# Fitting a nanobody to ribosomal protein L22

How does a binder grip a surface where oily side chains lie among positive charges? This site on 50S ribosomal protein L22, from a Thermodesulfobacteriota bacterium, is mostly helical, with leucines, alanines and a tryptophan alongside arginines and lysine. Covering nonpolar groups is generally favorable, but taking water away from charged ones has a cost.

Target sequence: MAKKNDKPYLLMKAVGALEKHRNLNEKEAFRIATVALQAVGLLRPRTQKLTRWGKILQRRMKISRAKRKRK

Starting nanobody sequence: QVQLVESGGGLVQAGASLRLSCAASGSIFTSGNSFMGWYRQAPGKQRELVAAIFLKYGVINYADSVKGRFTISRDRAKNMVYLQMNSLKPEDTAVYYCNFIEDILLPGGSSWGQGTQVTVSS

Predicted complex (target, then binder):
């Protein structure tokens, strides 16, 4: 089963930031990031699926990242 | 350390309009992953997101129940965020709060106001 391929980029960015800057383990980082992103309307309630708004924000973040990689 | 003060609430009849204001003590229009949202809470219910904006990207979202009736906007010179509420319904009765989050990817720097009461009579 594909575990991490099912997680949105936006969620994985928040998880990584929490692990690095708050010294949280993976389980707690996922829990906190999920609740926080749900609270601001980026994930659907009780899921880790992006809302339409979450998809728009993620797309804009990915476009910005791709421009930096070009040089 | 940003302090927020909501204003503009009141008692109105169904169909009326109100404009809520959120005044901030510090800059909220910095570059970054900052978020400003309007939430509301009716007695005995959970707080719900009503309207929100990602300040850097200008991405705006509305709850389905208010879409087409409410408009979030901002004024950089006055360091203000507004919620224009048109065609108000009794179901919109609640305390409305603004909330600022400095970085949505690293939560923990959020600020809340004290709330402003909106009451819509039928």

All structures and effects on binding here are computed, so they are plausible estimates rather than measurements. Residues are numbered sequentially along each chain, not by an antibody scheme. Each design is made from the best one so far, called the parent, and compared with it.

## Design 1

Would changing phenylalanine 35 to tyrosine disrupt binding to the target?

No, predicted binding looks undisturbed. In the binder's CDR1 loop, Phe35 rests against the target's Val40. Tyrosine keeps that contact and also reaches target Trp53, but brings no clear benefit, so the parent stays.

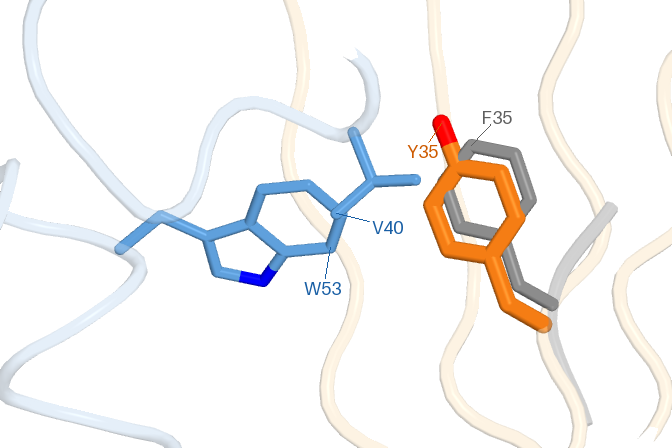
Phenylalanine 35 (gray) to tyrosine (orange), with target Val40 and Trp53 in blue. Only one of the repeated predictions is pictured each time, with dashes for its possible hydrogen bonds; only those that persist from model to model count as bonds in the text.

## Design 2

How does a design changing phenylalanine 54 to tryptophan, valine 59 to glycine and isoleucine 101 to aspartate fare against the parent?

It fares far worse in the prediction. In the parent's CDR2, Phe54 meets target Leu42, Trp53 and Leu57, while Val59 meets target Trp53, Ile56 and Arg60. Ile101 in CDR3 grazes target Val40. The variant cannot be placed reliably, and added bulk, lost packing or the new charge could each be responsible.

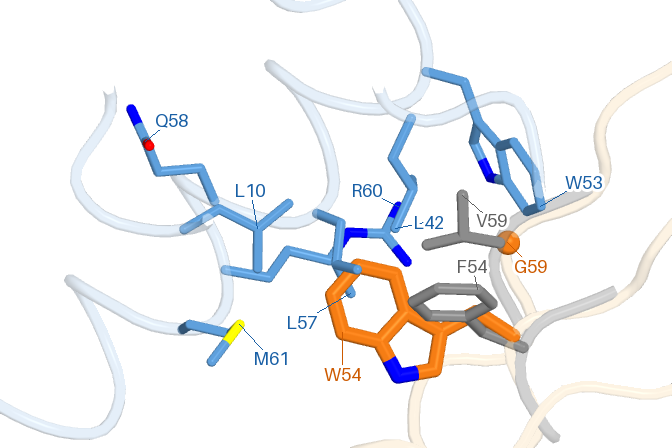
Phenylalanine 54 to tryptophan and valine 59 to glycine, overlaid on the parent's pose near target Leu42, Trp53, Leu57 and Arg60.

## Design 3

Will the target be bound less tightly after changing tyrosine 57 to serine?

Yes, less tightly, as modelled. Tyr57 in CDR2 lies against target Leu57, Arg60 and Met61, with a backbone hydrogen bond to that arginine. Serine only brushes Arg60, presumably being too short to cover the patch. In CDR3, Leu105 also loses target Ala14, and Pro107 loses its backbone hydrogen bond to target Arg22.

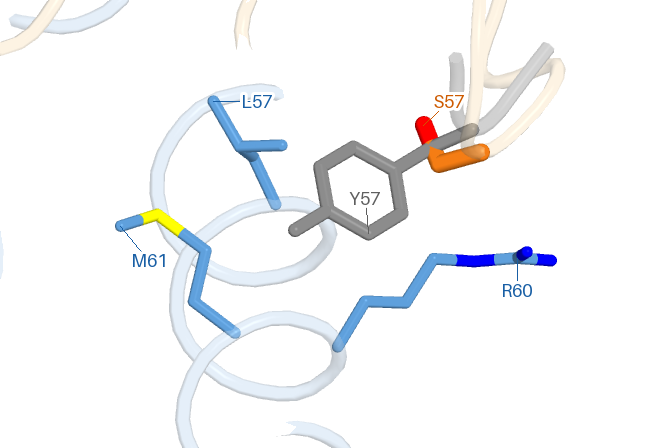
Tyrosine 57 to serine, beside target Leu57, Arg60 and Met61.

## Design 4

Where does changing phenylalanine 35 to glutamine leave the design relative to the parent?

Behind it in predicted binding. The ring that covers target Val40 gives way to a flexible polar amide, probably a poor partner for valine's methyl groups. No dependable bound arrangement emerges.

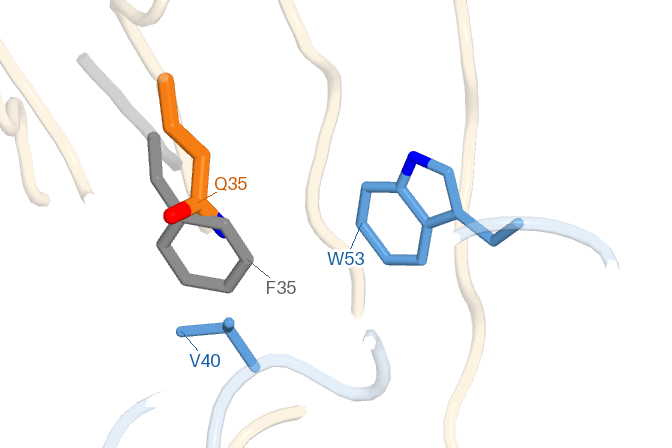
Phenylalanine 35 to glutamine, near target Val40 and Trp53.

## Design 5

Would changing phenylalanine 54 to isoleucine disrupt binding?

No, it enhances predicted binding, and this design becomes the parent. Isoleucine keeps the CDR2 contacts with target Trp53 and Leu57 while giving up target Leu42. A smaller nonpolar side chain may let the loop settle more comfortably against the helix, so touching more residues need not mean a better fit.

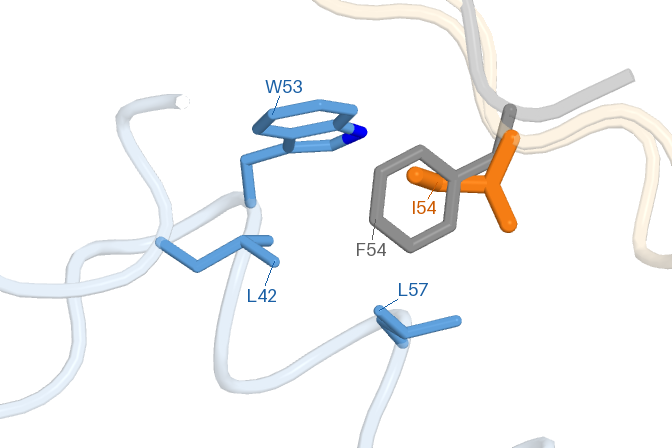
Phenylalanine 54 to isoleucine, with target Leu42, Trp53 and Leu57.

## Design 6

How does the combination of phenylalanine 35 to leucine, alanine 52 to isoleucine and tyrosine 57 to methionine fare?

It is predicted to fare far worse than the parent. There, binder Phe35 touches target Val40 and Trp53, binder Ala52 touches the same tryptophan, and binder Tyr57 covers target Leu57, Arg60 and Met61. Removing both rings while enlarging the alanine may spoil the fit, but the variant has no trustworthy pose and the effects cannot be separated.

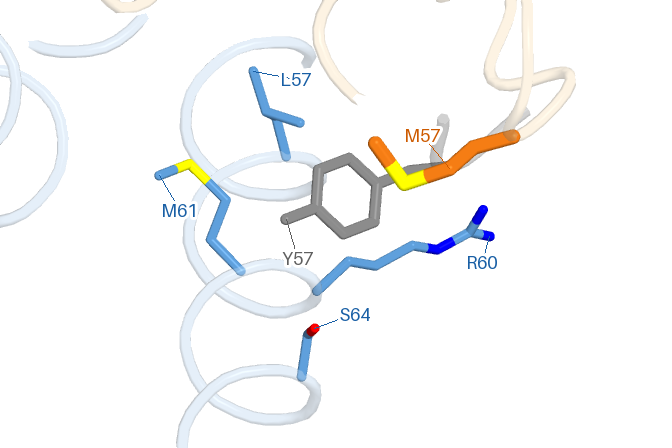
Tyrosine 57 to methionine, overlaid on the parent's pose near target Leu57, Arg60, Met61 and Ser64.

## Design 7

Will the target be held less tightly after changing isoleucine 53 to leucine?

Yes, weaker binding is expected. The binder's Ile53, in CDR2, only skims the target's Trp53, and leucine makes no lasting contact. Binder Gly58 gains a backbone hydrogen bond to target Arg60, which hints at a shifted loop, but the contacts do not readily explain the decline.

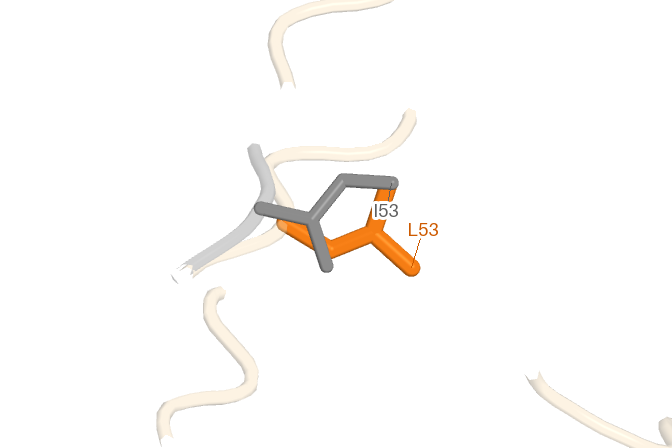
Isoleucine 53 to leucine, with no target residue close enough to be drawn.

## Design 8

Where does the design stand after changing phenylalanine 35 to aspartate?

Far behind the parent in computed binding, with no convincing placement on the target. Phenylalanine lies against target Val40 and Trp53. Aspartate would remove that packing and bring a charge beside nonpolar groups, which probably cannot repay the cost of shedding its water.

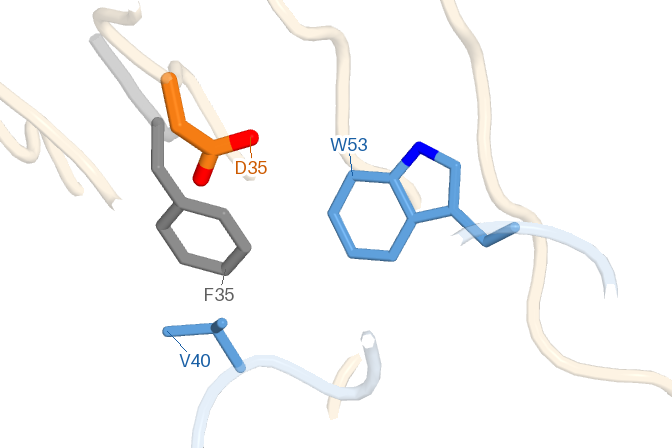
Phenylalanine 35 to aspartate, near target Val40 and Trp53.

## Design 9

Would changing phenylalanine 35 to leucine, glycine 58 to threonine and leucine 106 to methionine disrupt binding?

Yes, predicted binding is severely disrupted. Binder Leu35 still meets target Val40 and Trp53, and Thr58 in CDR2 adds a backbone hydrogen bond to target Arg60. In CDR3, Met106 keeps target Ala17 and His21 but loses Leu18 and Arg22. That loss or the missing ring may matter, though neither is tested alone.

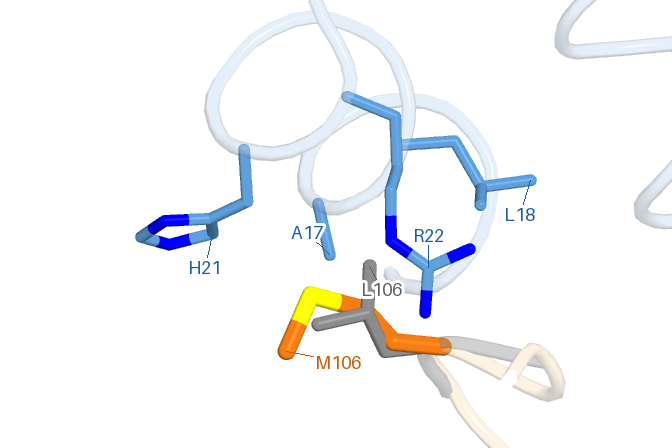
Leucine 106 to methionine, with target Ala17, Leu18, His21 and Arg22.

## Design 10

How does changing serine 34 to glycine fare compared with the parent?

About equally, by prediction. Neither residue at this CDR1 position makes a persistent contact with the target, which may be why losing the hydroxyl matters little. The parent keeps its serine.

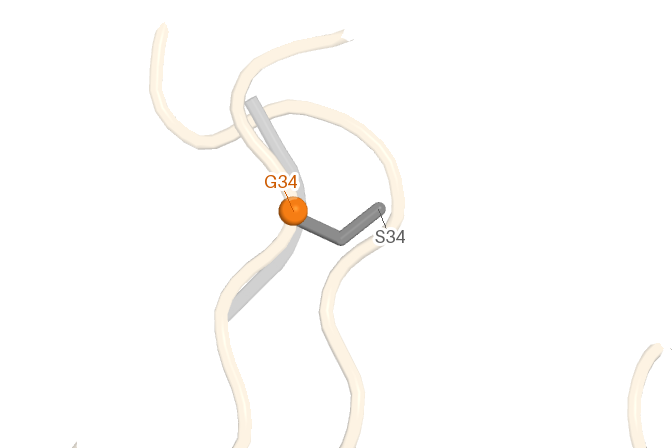
Serine 34 to glycine, with no target residue near enough to show.

## Design 11

Will the target be bound less tightly after changing isoleucine 104 to leucine?

Yes, the modelled grip is weaker. Ile104 in CDR3 lightly touches target Leu37, Leu42 and Leu57, whereas leucine presses against target Val40 and Leu42. Closer contact does not explain a poorer result, although the different branching might strain the loop.

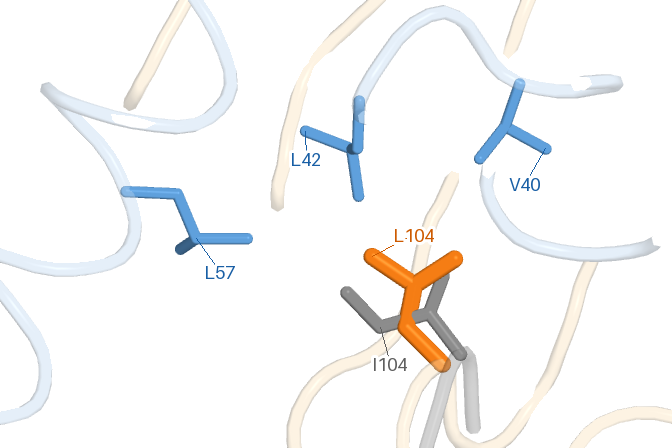
Isoleucine 104 to leucine, among target Val40, Leu42 and Leu57.

## Design 12

Where does a design changing glycine 32 to arginine, phenylalanine 35 to tyrosine and proline 107 to alanine stand?

Ahead of the parent in predicted binding, so all three replacements are carried forward. In CDR1, Arg32 reaches target Arg68, adding packing that glycine lacks but bringing like charges together, while Tyr35 retains target Val40 and Trp53.

In CDR3, proline's packing against target Leu18 and Ala36 fades to alanine's light touch on these and Ile32. Binder Leu105 loses target Met61, and binder Leu106 stops packing against target Leu18 and Arg22. These mixed changes do not reveal the source of the gain.

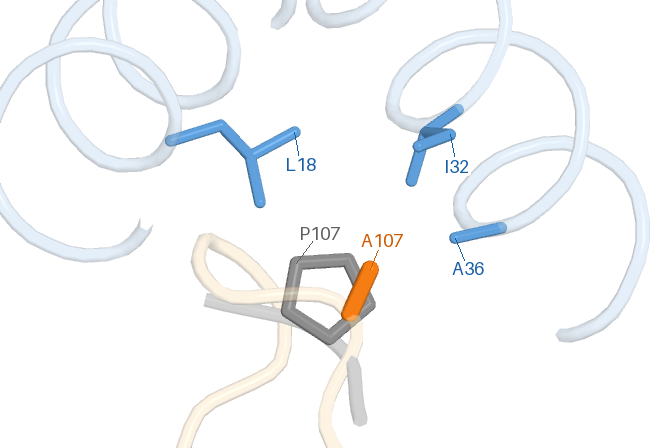
Proline 107 to alanine, near target Leu18, Ile32 and Ala36.

## Design 13

Would changing leucine 105 to isoleucine disrupt binding?

Yes, computed binding falls sharply. Both side chains at this CDR3 position lie against target Lys13 and Ala14, so the contacts offer no explanation. Isoleucine branches closer to the backbone, which may not suit the shape of the loop.

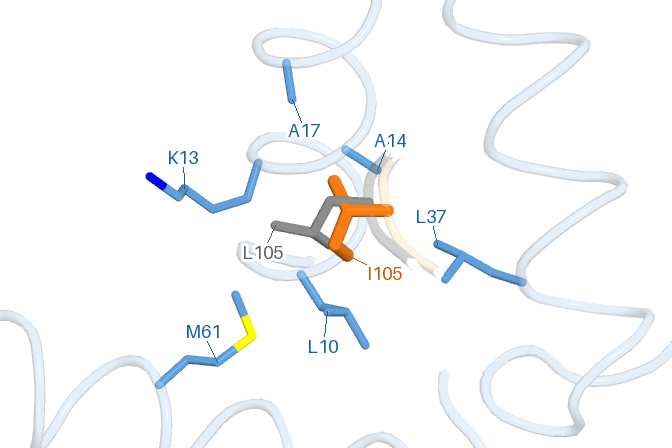
Leucine 105 to isoleucine, with target Lys13, Ala14 and their neighbors.

## Design 14

How does the design fare after changing tyrosine 57 to aspartate?

Far worse than the parent, as predicted. Aspartate might seem a natural partner for target Arg60, yet it hardly reaches it, and tyrosine's packing and backbone hydrogen bond disappear. Binder Val59 also loses target Ile56 and Leu57, and binder Arg32 no longer rests on target Arg68. Opposite charge apparently cannot substitute for the ring's broad surface.

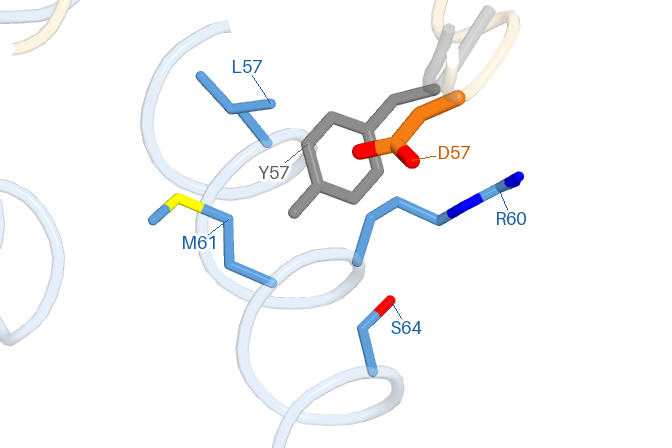
Tyrosine 57 to aspartate, beside target Leu57, Arg60, Met61 and Ser64.

## Design 15

Will the target be held less tightly after changing lysine 56 to tyrosine?

No, more tightly in the prediction, and this design becomes the parent. Lys56 in CDR2 has no stable contact, and tyrosine just brushes target Ser64, while binder Val59 loses target Trp53. The contacts explain little, but removing a positive charge near an arginine-rich surface may help.

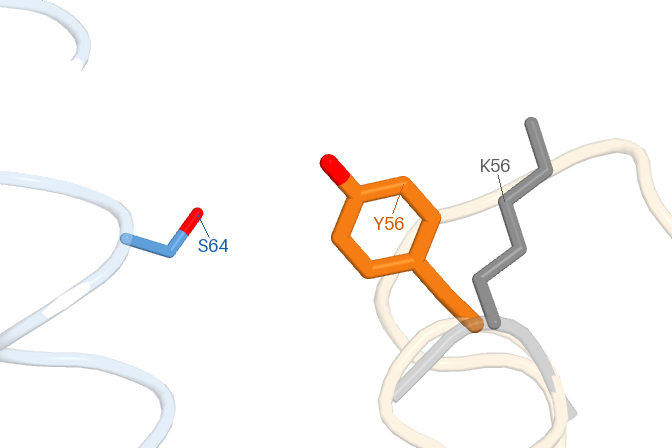
Lysine 56 to tyrosine, near target Ser64.

## Design 16

Where does the combination of arginine 32 to lysine, leucine 105 to arginine and leucine 106 to glutamate stand?

Far behind the parent in modelled binding. Binder Lys32 stays near the like charge of target Arg68 but loses the packing. Binder Arg105 meets target Ala14 and Ala17 instead of Lys13 and Ala14, and binder Ile104 gains target Leu37.

Binder Glu106 gives up target Ala17, His21 and a backbone hydrogen bond to Arg22, instead touching Leu18 and forming a salt bridge with Arg22. That bridge does not rescue the combination, perhaps because charged groups now cover nonpolar surface.

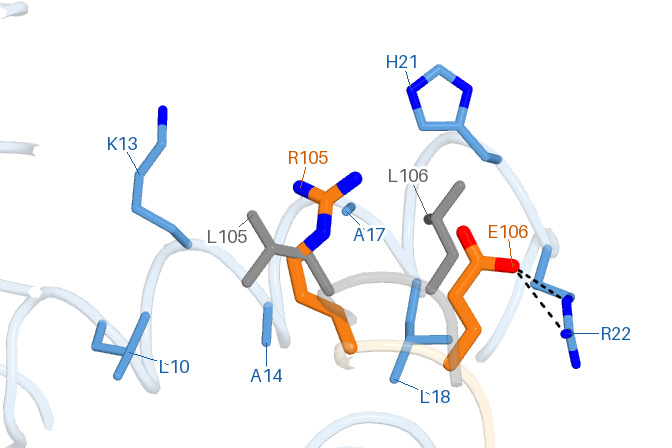
Leucine 105 to arginine and leucine 106 to glutamate, with target Lys13, Ala14, Ala17, Leu18, His21 and Arg22.

## Design 17

Would changing tyrosine 57 to glycine disrupt binding?

Yes, a large loss is predicted. Tyrosine spans target Leu57, Arg60, Met61 and Ser64, whereas glycine only grazes Arg60 and lacks the backbone hydrogen bond. Binder Val59 trades target Ile56 and Leu57 for Trp53, and binder Arg32 moves away from the charge of target Arg68. Framework Tyr39 gains a hydrogen bond to the backbone of target Ala39, and binder Leu105 regains target Met61, but these adjustments seem unable to offset the missing ring.

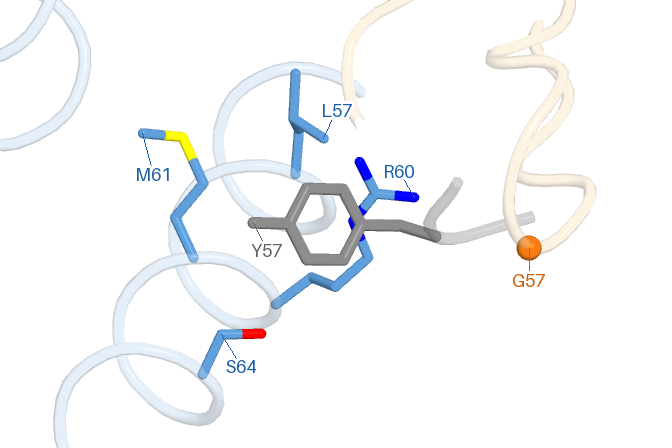
Tyrosine 57 to glycine, beside target Leu57, Arg60, Met61 and Ser64.

## Design 18

How does changing tyrosine 35 to phenylalanine fare against the parent?

It fares worse in the computation. Both rings contact target Val40 and Trp53, leaving the hydroxyl's role unexplained. This reversal isolates one replacement from design 12 and suggests that tyrosine helps in the present parent. The two rings are level in design 1, so the preference appears to depend on the surrounding sequence.

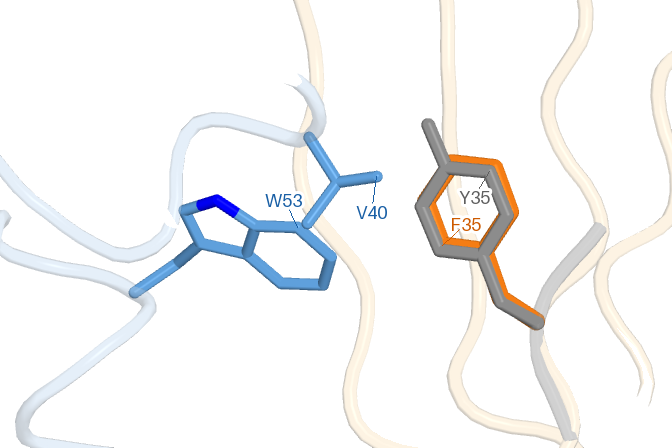
Tyrosine 35 to phenylalanine, with target Val40 and Trp53.

## Design 19

Will the target be bound less tightly after changing tyrosine 57 to methionine?

Yes, it is expected to be bound less tightly. Methionine still lies against target Arg60 and Met61 but loses Leu57, Ser64 and the backbone hydrogen bond. Binder Val59 also loses target Ile56, and binder Leu105 loses target Lys13. A flexible nonpolar chain seems to do only part of the ring's job.

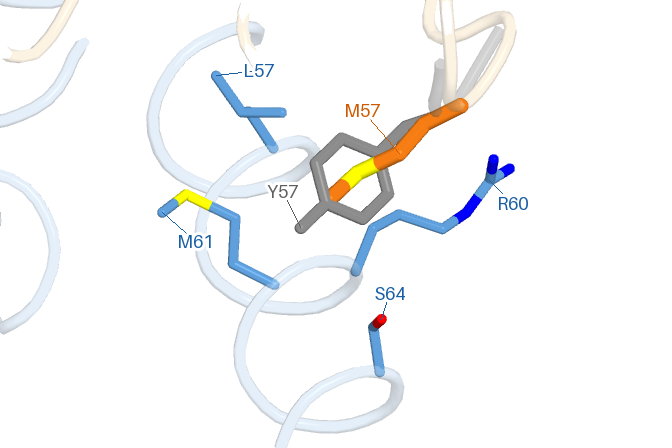
Tyrosine 57 to methionine, beside target Leu57, Arg60, Met61 and Ser64.

## What this target wants from a binder

The best overall is design 15, which has a confidently modelled interface and far better predicted binding than the start. It carries glycine 32 to arginine, phenylalanine 35 to tyrosine, phenylalanine 54 to isoleucine, lysine 56 to tyrosine and proline 107 to alanine.

Final nanobody sequence: QVQLVESGGGLVQAGASLRLSCAASGSIFTSRNSYMGWYRQAPGKQRELVAAIILYYGVINYADSVKGRFTISRDRAKNMVYLQMNSLKPEDTAVYYCNFIEDILLAGGSSWGQGTQVTVSS

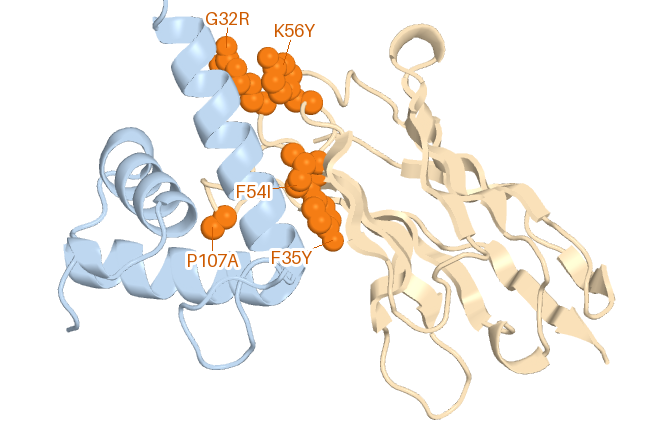
The whole final complex, with the target pale blue, the binder pale orange and side chains that differ from the start as orange spheres.

The predictions favor well-shaped nonpolar and aromatic contacts despite the target's positive charge. Around target Val40, Trp53 and Leu57, they favor a ring at binder position 35, preferably tyrosine in the final sequence, and isoleucine at 54, with binder Ala52 and Asn61 also lining the tryptophan. Binder Tyr57, supported by Val59, covers the helix around target Arg60 and outperforms every replacement tried. Beside it, tyrosine is preferred to lysine at 56.

In CDR3, the predictions favor leucine at 105 against target Lys13 and Ala14. Leucine at 106, against target Ala17 and His21, also looks worth keeping, although the evidence for it, as for binder Arg32 and Ala107, comes only from combined replacements.

They argue against glutamine or aspartate at binder position 35, small or acidic residues at 57, and exchanging leucine and isoleucine at 53, 104 or 105. In these predictions, giving up packing to place an acid beside a target arginine is a trade to avoid.